# Shaping a minibinder against a response regulatory domain

We begin with a helical minibinder of 65 residues that has no reliably predicted place on its target, a response regulatory domain-containing protein from Candidatus Peregrinibacteria.

Here is the target, possibly one domain of that protein: MIFLIADDSAGKTLMLKTLIKKSGIEAHIVTATTTETAKQLIDSHTIDAAFVDYEMPTENGPAVIAYLRNNQPEARIALASSSDNSARQAEAMEAGAETCICTSYAPDTVEETVLNLLESWK

And here is our starting binder: QEMREMEEYLDEEDRKIFRELRKRFDDDDLIAFWRYFQDFRERNPDDERARAVFRRILEILLEAQ

This is the structural model for those sequences.
Amino acid sequence: MIFLIADDSAGKTLMLKTLIKKSGIEAHIVTATTTETAKQLIDSHTIDAAFVDYEMPTENGPAVIAYLRNNQPEARIALASSSDNSARQAEAMEAGAETCICTSYAPDTVEETVLNLLESWK
Amino acid sequence: QEMREMEEYLDEEDRKIFRELRKRFDDDDLIAFWRYFQDFRERNPDDERARAVFRRILEILLEAQ
Repeated sequence: MIFLIADDSAGKTLMLKTLIKKSGIEAHIVTATTTETAKQLIDSHTIDAAFVDYEMPTENGPAVIAYLRNNQPEARIALASSSDNSARQAEAMEAGAETCICTSYAPDTVEETVLNLLESWK
Repeated sequence: QEMREMEEYLDEEDRKIFRELRKRFDDDDLIAFWRYFQDFRERNPDDERARAVFRRILEILLEAQ
């Protein structure tokens, strides 16, 4: 399973990697800190699942989400944002994300939400 | 130095957890979590709650090993 994490925060990226490992999914994780790098990874890999941050340099996360959905219709995609802003969440859903998670909630909440999502993606 | 700031933030029991993490993670990874936590602290100035959150982050990292 090839997993994309598109987020310019090293700490959020490491948290998401840790939770993917804890889920027991055998994943090859590729990471991008810019929308340009994320699109290059989508071009060179068959991405099975992705966590995409909203705030990224140059373009925001929905651009990456739309690109991934258009290139890989079967990919599982979630917005993973530090904000629970409903307009940003709606934008991500319209771009092709199936759900949104908020990474700024308490760590136990983030862990539970992400592990439940990952269980559903198995 | 950010590593020293992180260690000074922890109480003695949490430093035991931290020492185990340093055996398993690069210092750069731990600094990345410190920066992630600093963003949380700026939005949540309650020091007691913030310390509990940081301890939980360290525990999650250790449990995944």

All the structures and binding effects we discuss are computed predictions, not measurements. Each step mutates the best design so far, the incumbent, and is judged against it.

## 1. A64Y

We open with A64Y, near the end of binder helix 4, and predicted affinity falls. A methyl group becomes a large aromatic side chain, but neither design has a dependable pose, so contacts cannot tell us why.

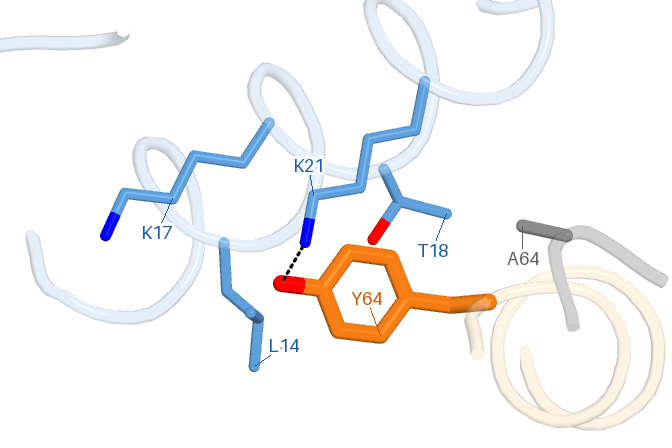
A64Y near target Leu14, Lys17, Thr18 and Lys21, with the old side chain gray, the new one orange and target residues blue. The close-ups each come from a single predicted structure, whose polar contacts are dashed; the description keeps to bonds found in a majority of the models.

## 2. A32Y

A32Y makes the same exchange in helix 3 and is predicted to impair binding. The binder's placement stays uncertain, and so does the cause.

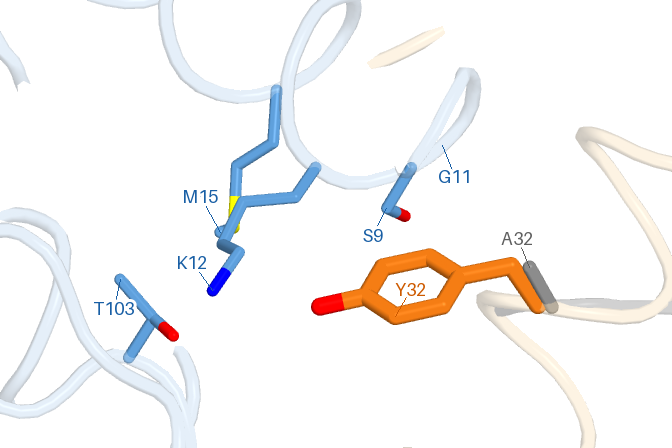
A32Y near target Gly11, Lys12, Met15 and Thr103, with the old binder laid onto the new pose.

## 3. A32M and E63R

Pairing A32M with E63R gives a poorer predicted binder. One adds a flexible hydrophobic chain to helix 3, and the other reverses a charge on helix 4. We cannot separate their effects.

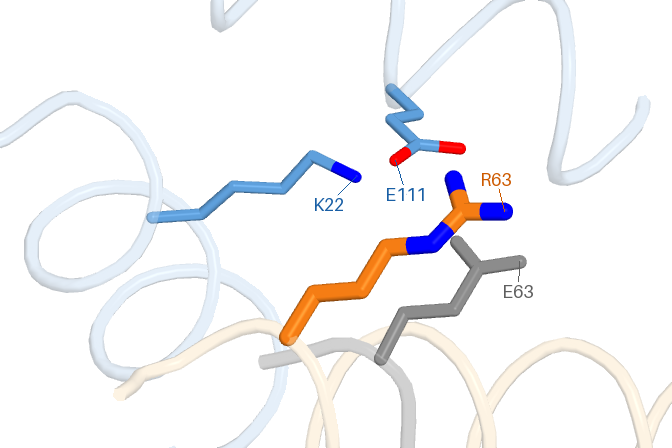
E63R beside target Lys22 and Glu111.

## 4. F33Y, F40Q, R43I and V53I

With F33Y, F40Q and R43I in helix 3 and V53I in helix 4, the design is predicted to bind worse. Polar and hydrophobic groups are redistributed, but we have no trustworthy contacts to interpret. The starting design remains the incumbent.

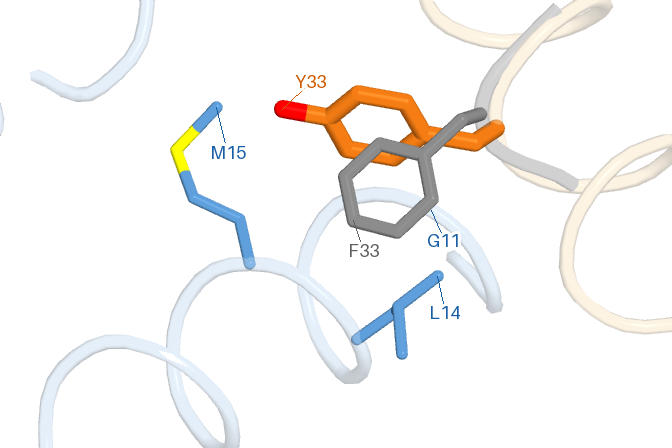
F33Y near target Gly11, Leu14 and Met15.

## 5. Q1S and A50Q

Next come Q1S, at the binder's amino terminus, and A50Q, in helix 4. Predicted affinity rises sharply, and both mutations are carried forward.

We now have a credible pose, with helices 3 and 4 against the target. Yet neither Ser1 nor Gln50 of the binder keeps up any contact with it. The effect may be indirect, perhaps through the binder's own fold, but the contacts do not explain it.

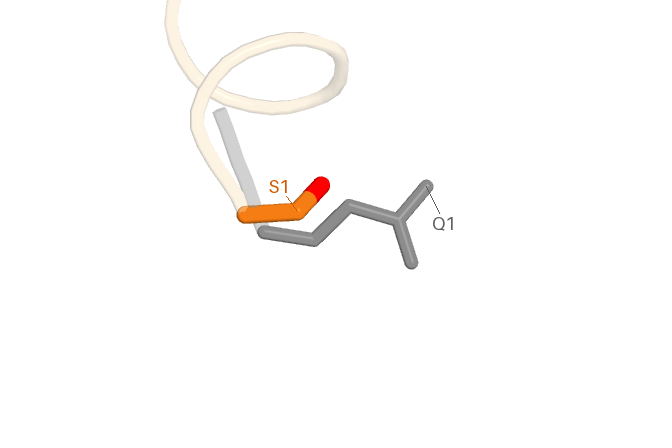
Q1S, with no target residue near enough to be drawn.

## 6. I60H

I60H, in helix 4, is predicted to impair binding severely. The incumbent's Ile60 nestles against target Met15, Pro107 and Glu111; with histidine, the binder can no longer be placed reliably. A flat, polar ring is probably a poor substitute for branched hydrocarbon beside methionine and proline.

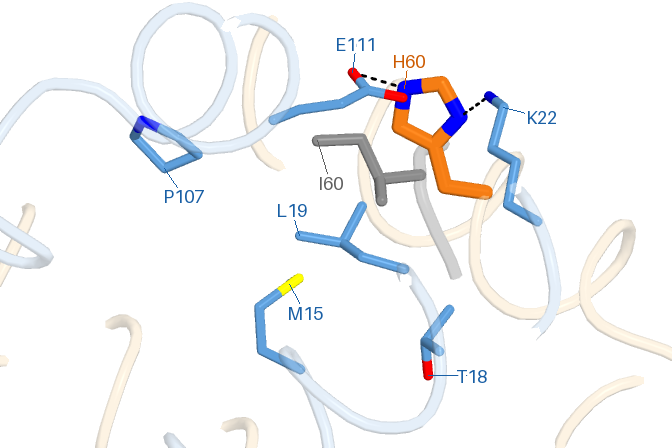
I60H among target residues including Met15, Leu19, Pro107 and Glu111.

## 7. A32Q, Y36L, L61M and E63H

Combining A32Q, Y36L, L61M and E63H gives a far poorer predicted binder, with no settled pose.

Consider what is replaced. Binder Ala32 rests on target Ala10. Binder Tyr36 lies across target Gly11, Lys12 and Met15 and hydrogen-bonds to the Thr103 backbone. On helix 4, Leu61 grazes target Thr18, while Glu63 forms a salt bridge with target Lys22. Losing the tyrosine or the charge could be costly, but no single mutation can be blamed.

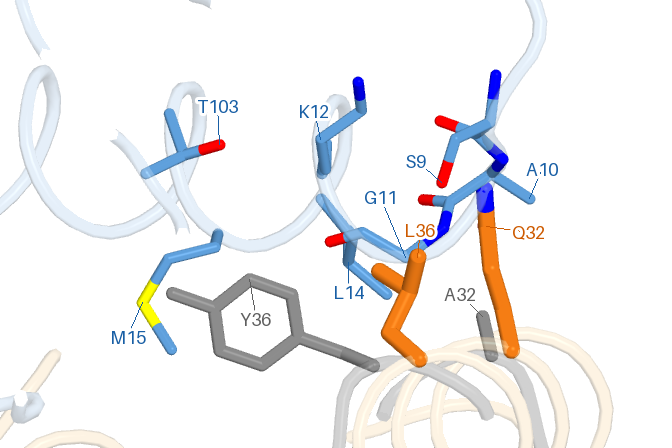
Y36L and A32Q, laid onto the earlier design's pose, near target Ala10, Gly11, Lys12, Met15 and Thr103.

## 8. Y36F and R43L

With Y36F and R43L, both in helix 3, predicted affinity falls. The binder's Phe36 still meets target Gly11 and Lys12, but loses Met15 and has no hydroxyl to offer the Thr103 backbone. Binder Arg43 touches and hydrogen-bonds to target Ser104, whereas leucine finds no lasting partner. Both mutations remove polar links to one target loop, and either loss may matter.

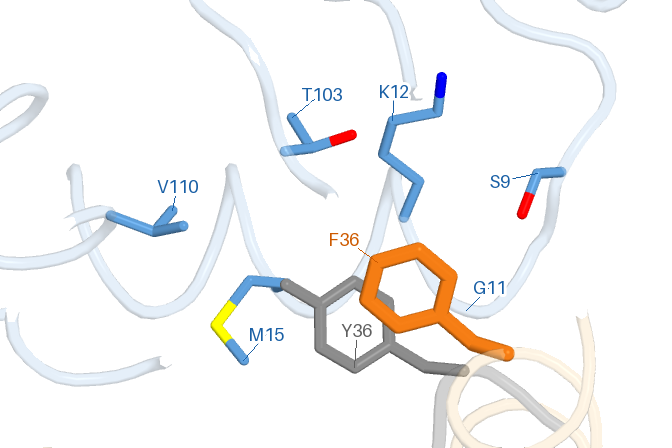
Y36F near target Gly11, Lys12, Met15 and Thr103.

## 9. F33Y

On its own, F33Y is predicted to impair binding. Phe33, in binder helix 3, leans on target Leu14. Tyrosine keeps that contact, reaches target Met15, and hydrogen-bonds to Thr18 and the Leu14 backbone. Binder Phe40 also picks up target Ala106.

Why would added contacts not help? One possibility is that taking a hydroxyl out of water costs more than its new bonds repay.

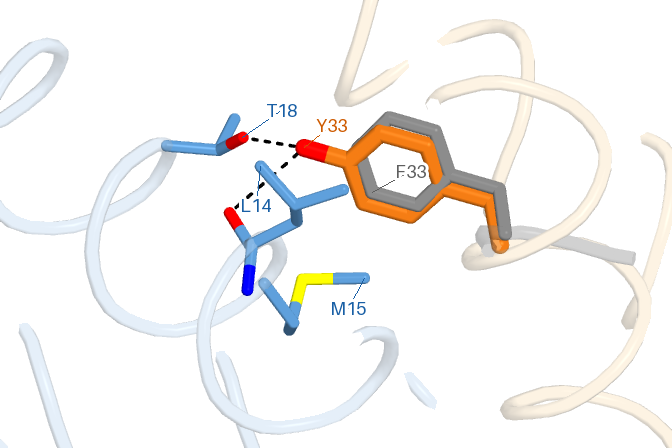
F33Y beside target Leu14, Met15 and Thr18.

## 10. I60V

I60V removes a single carbon, and predicted affinity falls steeply. Valine is still branched and hydrophobic, yet the pose becomes uncertain. This suggests that the binder needs isoleucine's full reach to meet target Met15, Pro107 and Glu111.

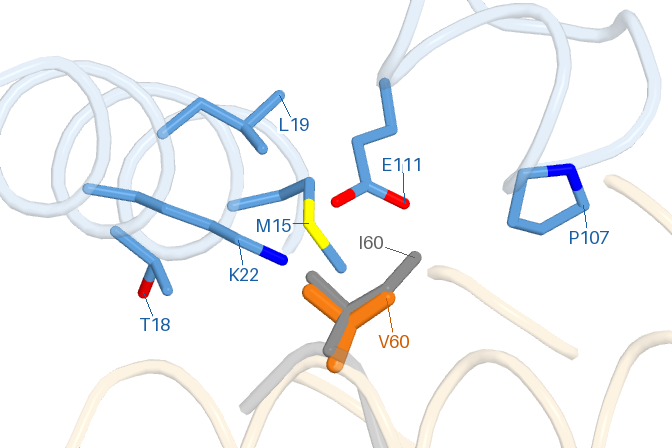
I60V facing target Met15, Leu19, Pro107 and Glu111.

## 11. D29S and E63K

The design carrying D29S and E63K is predicted to bind much worse and loses its defined placement. Serine shortens binder Asp29, which touches target Leu14 from helix 3. Binder Glu63 lies near both Lys22 and Glu111 of the target, so lysine could ease repulsion from the glutamate while turning the salt bridge into a new repulsion. That trade may be unfavorable, though D29S could also be responsible.

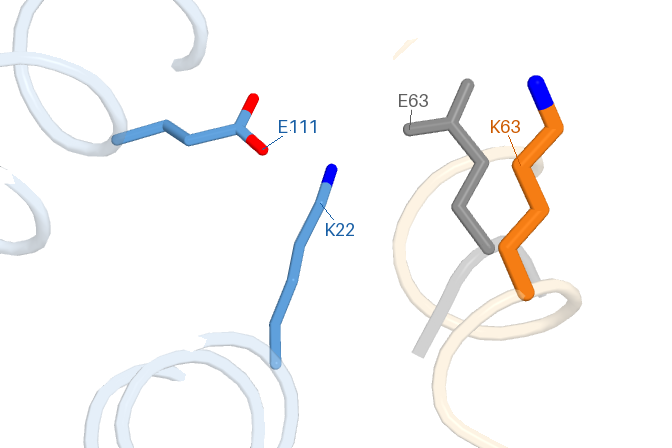
E63K beside target Lys22 and Glu111.

## 12. F33E

F33E yields a poorer predicted binder. Glutamate keeps the contact with target Leu14 and adds Gly11. Elsewhere, binder Leu61 reaches target Leu14, and the backbone of binder Ala64 hydrogen-bonds to target Lys21. As with tyrosine, the extra contacts do not pay, so we infer that this patch prefers a nonpolar partner.

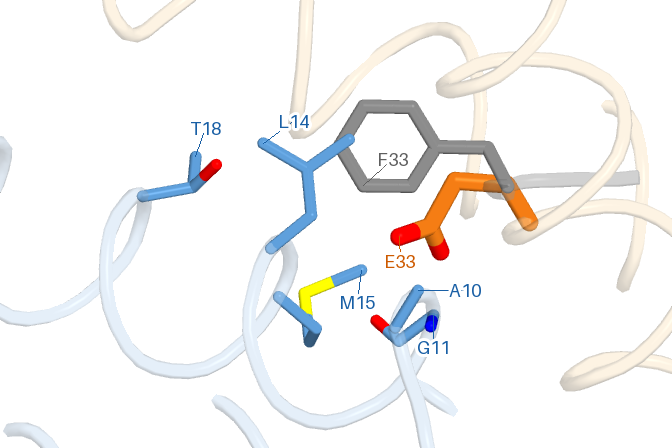
F33E near target Gly11, Leu14, Met15 and Thr18.

## 13. I60A

I60A is predicted to impair binding greatly, and no dependable pose remains. A methyl group presumably cannot fill the space that binder Ile60 occupies against target Met15, Pro107 and Glu111. Together with valine and histidine, this points to a need for both the size and the hydrophobic shape of isoleucine.

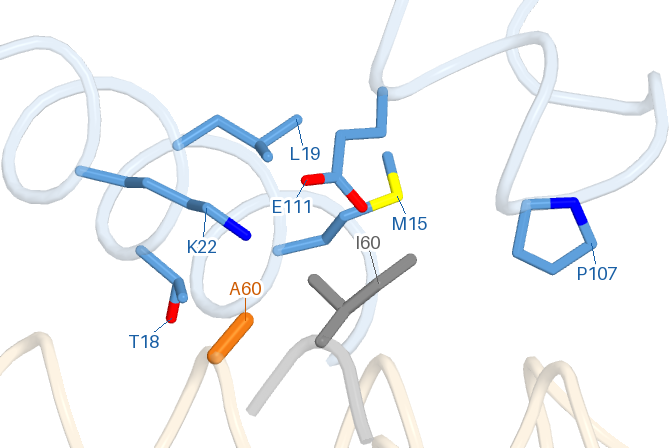
I60A facing target Met15, Leu19, Pro107 and Glu111.

## 14. R56A and Q65I

With R56A in helix 4 and Q65I at the binder's tip, predicted affinity falls sharply and the pose is unresolved. Binder Arg56, although near the like-charged target Lys22, lies against target Pro107 and Asp108 and forms salt bridges with Asp108 and Glu111. Binder Gln65 only brushes target Lys21. Losing the arginine is the likelier cause, but it is not tested alone.

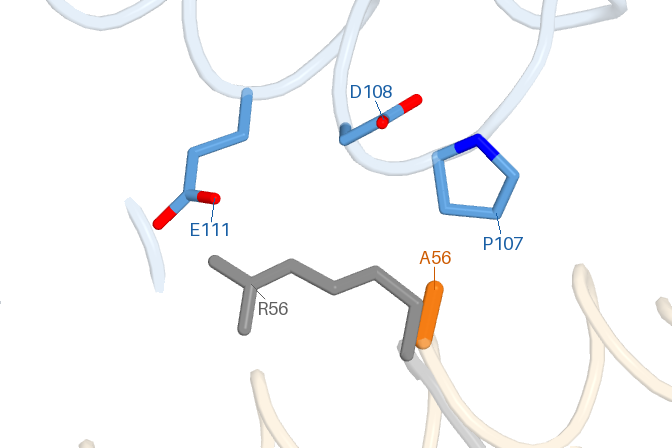
R56A near target Pro107, Asp108 and Glu111.

## 15. I57W

I57W, in helix 4, is predicted to improve binding and gives us a new incumbent. Where isoleucine touches target Pro107, tryptophan spans Met15, Pro107 and Val110, and binder Phe25 also gains target Leu14. Binder Tyr36 loses its hydrogen bond to target Thr103, and binder Arg43 its packing against target Ser104. The broader hydrophobic coverage plausibly outweighs those losses.

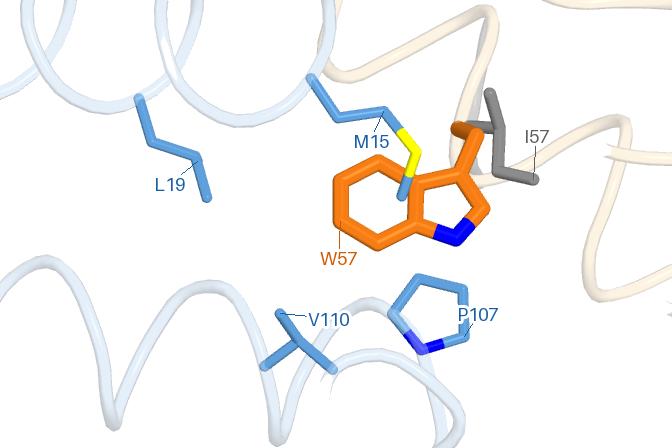
I57W among target Met15, Leu19, Pro107 and Val110.

## 16. D29E

D29E lengthens an acidic side chain in helix 3, and the design is predicted to bind worse. Both versions merely skim target Leu14, and binder Tyr36 even recovers its bond to the target's Thr103 backbone. The contacts leave this result unexplained.

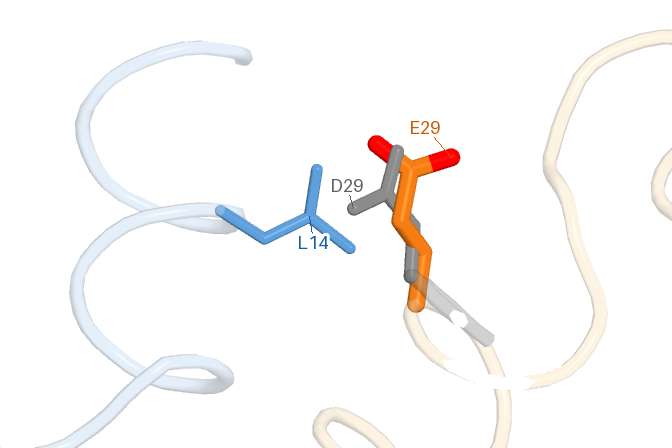
D29E beside target Leu14.

## 17. V53A

V53A, in helix 4, produces a better predicted binder and is kept. Alanine touches target Pro107, as valine does. Meanwhile, binder Tyr36 settles against target Thr103 and regains the backbone hydrogen bond, and binder Asp39 meets target Ser82. The smaller side chain may let helix 3 sit closer to the target's loops.

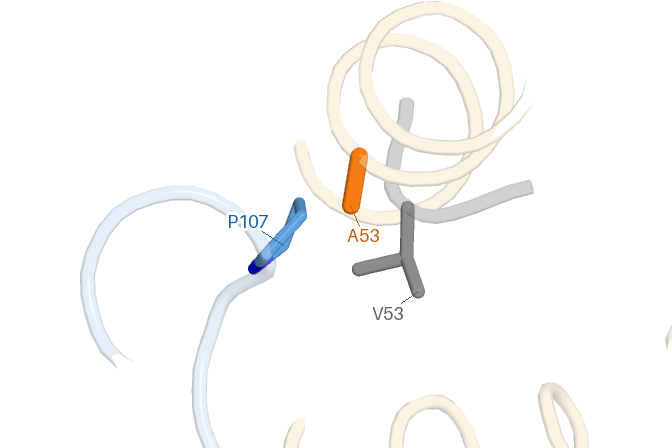
V53A beside target Pro107.

## 18. Y9F, F33I, D39E and W57I

Now Y9F, F33I, D39E and W57I arrive together, and predicted affinity rises. All four enter the incumbent.

Binder position 9, in helix 1, makes no steady contact either way. Binder Ile33 presses on target Leu14 and Met15, where the phenylalanine by now only grazes Gly11 and Leu14. Binder Glu39 trades packing on target Ser82 for light touches on Lys12, Ser82, Thr103 and Ser104. Binder Ile57 keeps target Met15 and Pro107 but gives up Val110.

Elsewhere, the binder's Asp29, Phe40 and Ile60 gain packing on target Leu14, Pro107 and Met15, respectively, while its Arg56 loses the salt bridge to target Asp108. A closer hydrophobic fit is a reasonable reading, but the credit belongs to the group: we cannot say that undoing the tryptophan itself helps.

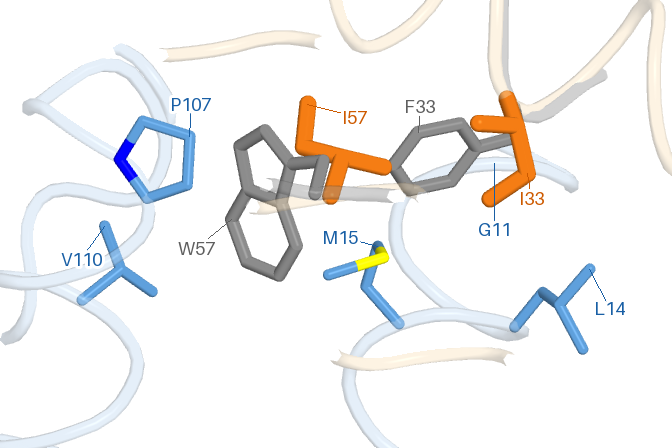
W57I and F33I near target Gly11, Leu14, Met15, Pro107 and Val110.

## 19. A32L and I60K

A32L with I60K is predicted to bind far worse. Binder Leu32 keeps alanine's contact with target Ala10. Binder Lys60 still touches target Pro107 and forms salt bridges with Asp108 and Glu111, but leaves Met15. Although binder Arg56 regains its bridge to target Asp108, the binder's Phe25, Phe40 and Arg43 lose their packing on target Leu14, Pro107 and Ser104, respectively. New charge pairs seem unable to replace that packing, though A32L may share the blame.

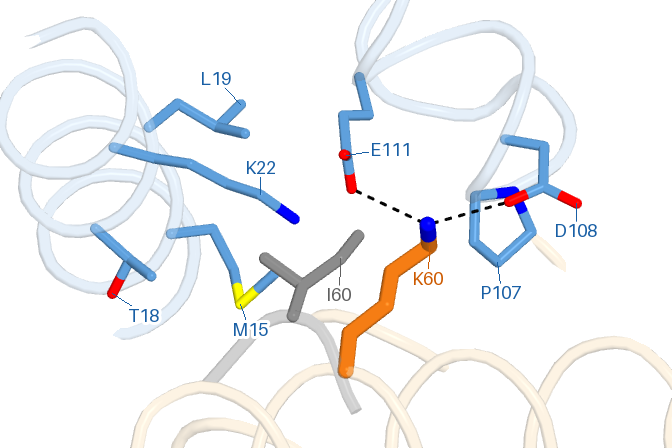
I60K near target Met15, Pro107, Asp108 and Glu111.

## The final design and what the target wants

The best design overall comes from step 18: SEMREMEEFLDEEDRKIFRELRKRFDDDDLIAIWRYFQEFRERNPDDERQRAAFRRILEILLEAQ

It carries Q1S, Y9F, F33I, D39E, A50Q and V53A, with position 57 back at isoleucine. It is predicted to bind far better than the start, through a confidently modelled interface.

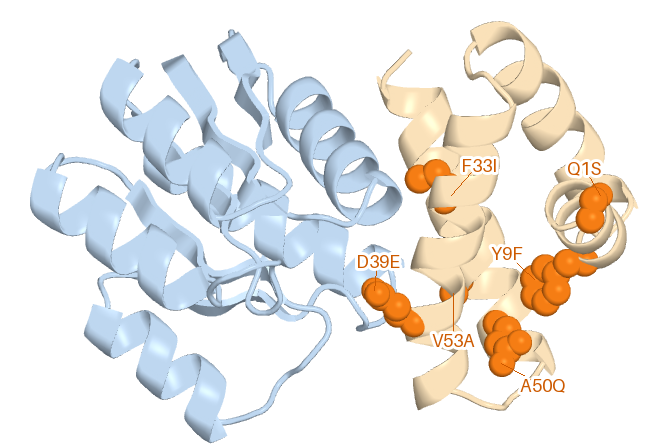
The final complex, with the target pale blue, the binder pale orange and side chains that differ from the start as orange spheres.

The predictions favor a closely fitted hydrophobic face, built from binder helices 3 and 4, over target Leu14, Met15 and Pro107. On the binder, Ile60 is the clearest requirement. Position 33 appears to prefer a nonpolar side chain, position 57 accommodates isoleucine or tryptophan, and position 53 does better with alanine than valine. Phe25 and Phe40 extend this face, and Ala32 sits against target Ala10.

Around it, the predictions favor keeping polar links: binder Tyr36 to the target's Thr103 backbone, and salt bridges from binder Arg43, Arg56 and Glu63 to target Asp84, Glu111 and Lys22, respectively. The evidence here is softer, since these positions change only alongside others. The binder's Ser1 and Gln50 are worth keeping as a pair, although their role is unexplained.

Finally, the predictions argue against shrinking binder position 60, putting polar groups at 33 or 60, lengthening Asp29, or giving up hydrophobic fit for extra hydrogen bonds and salt bridges.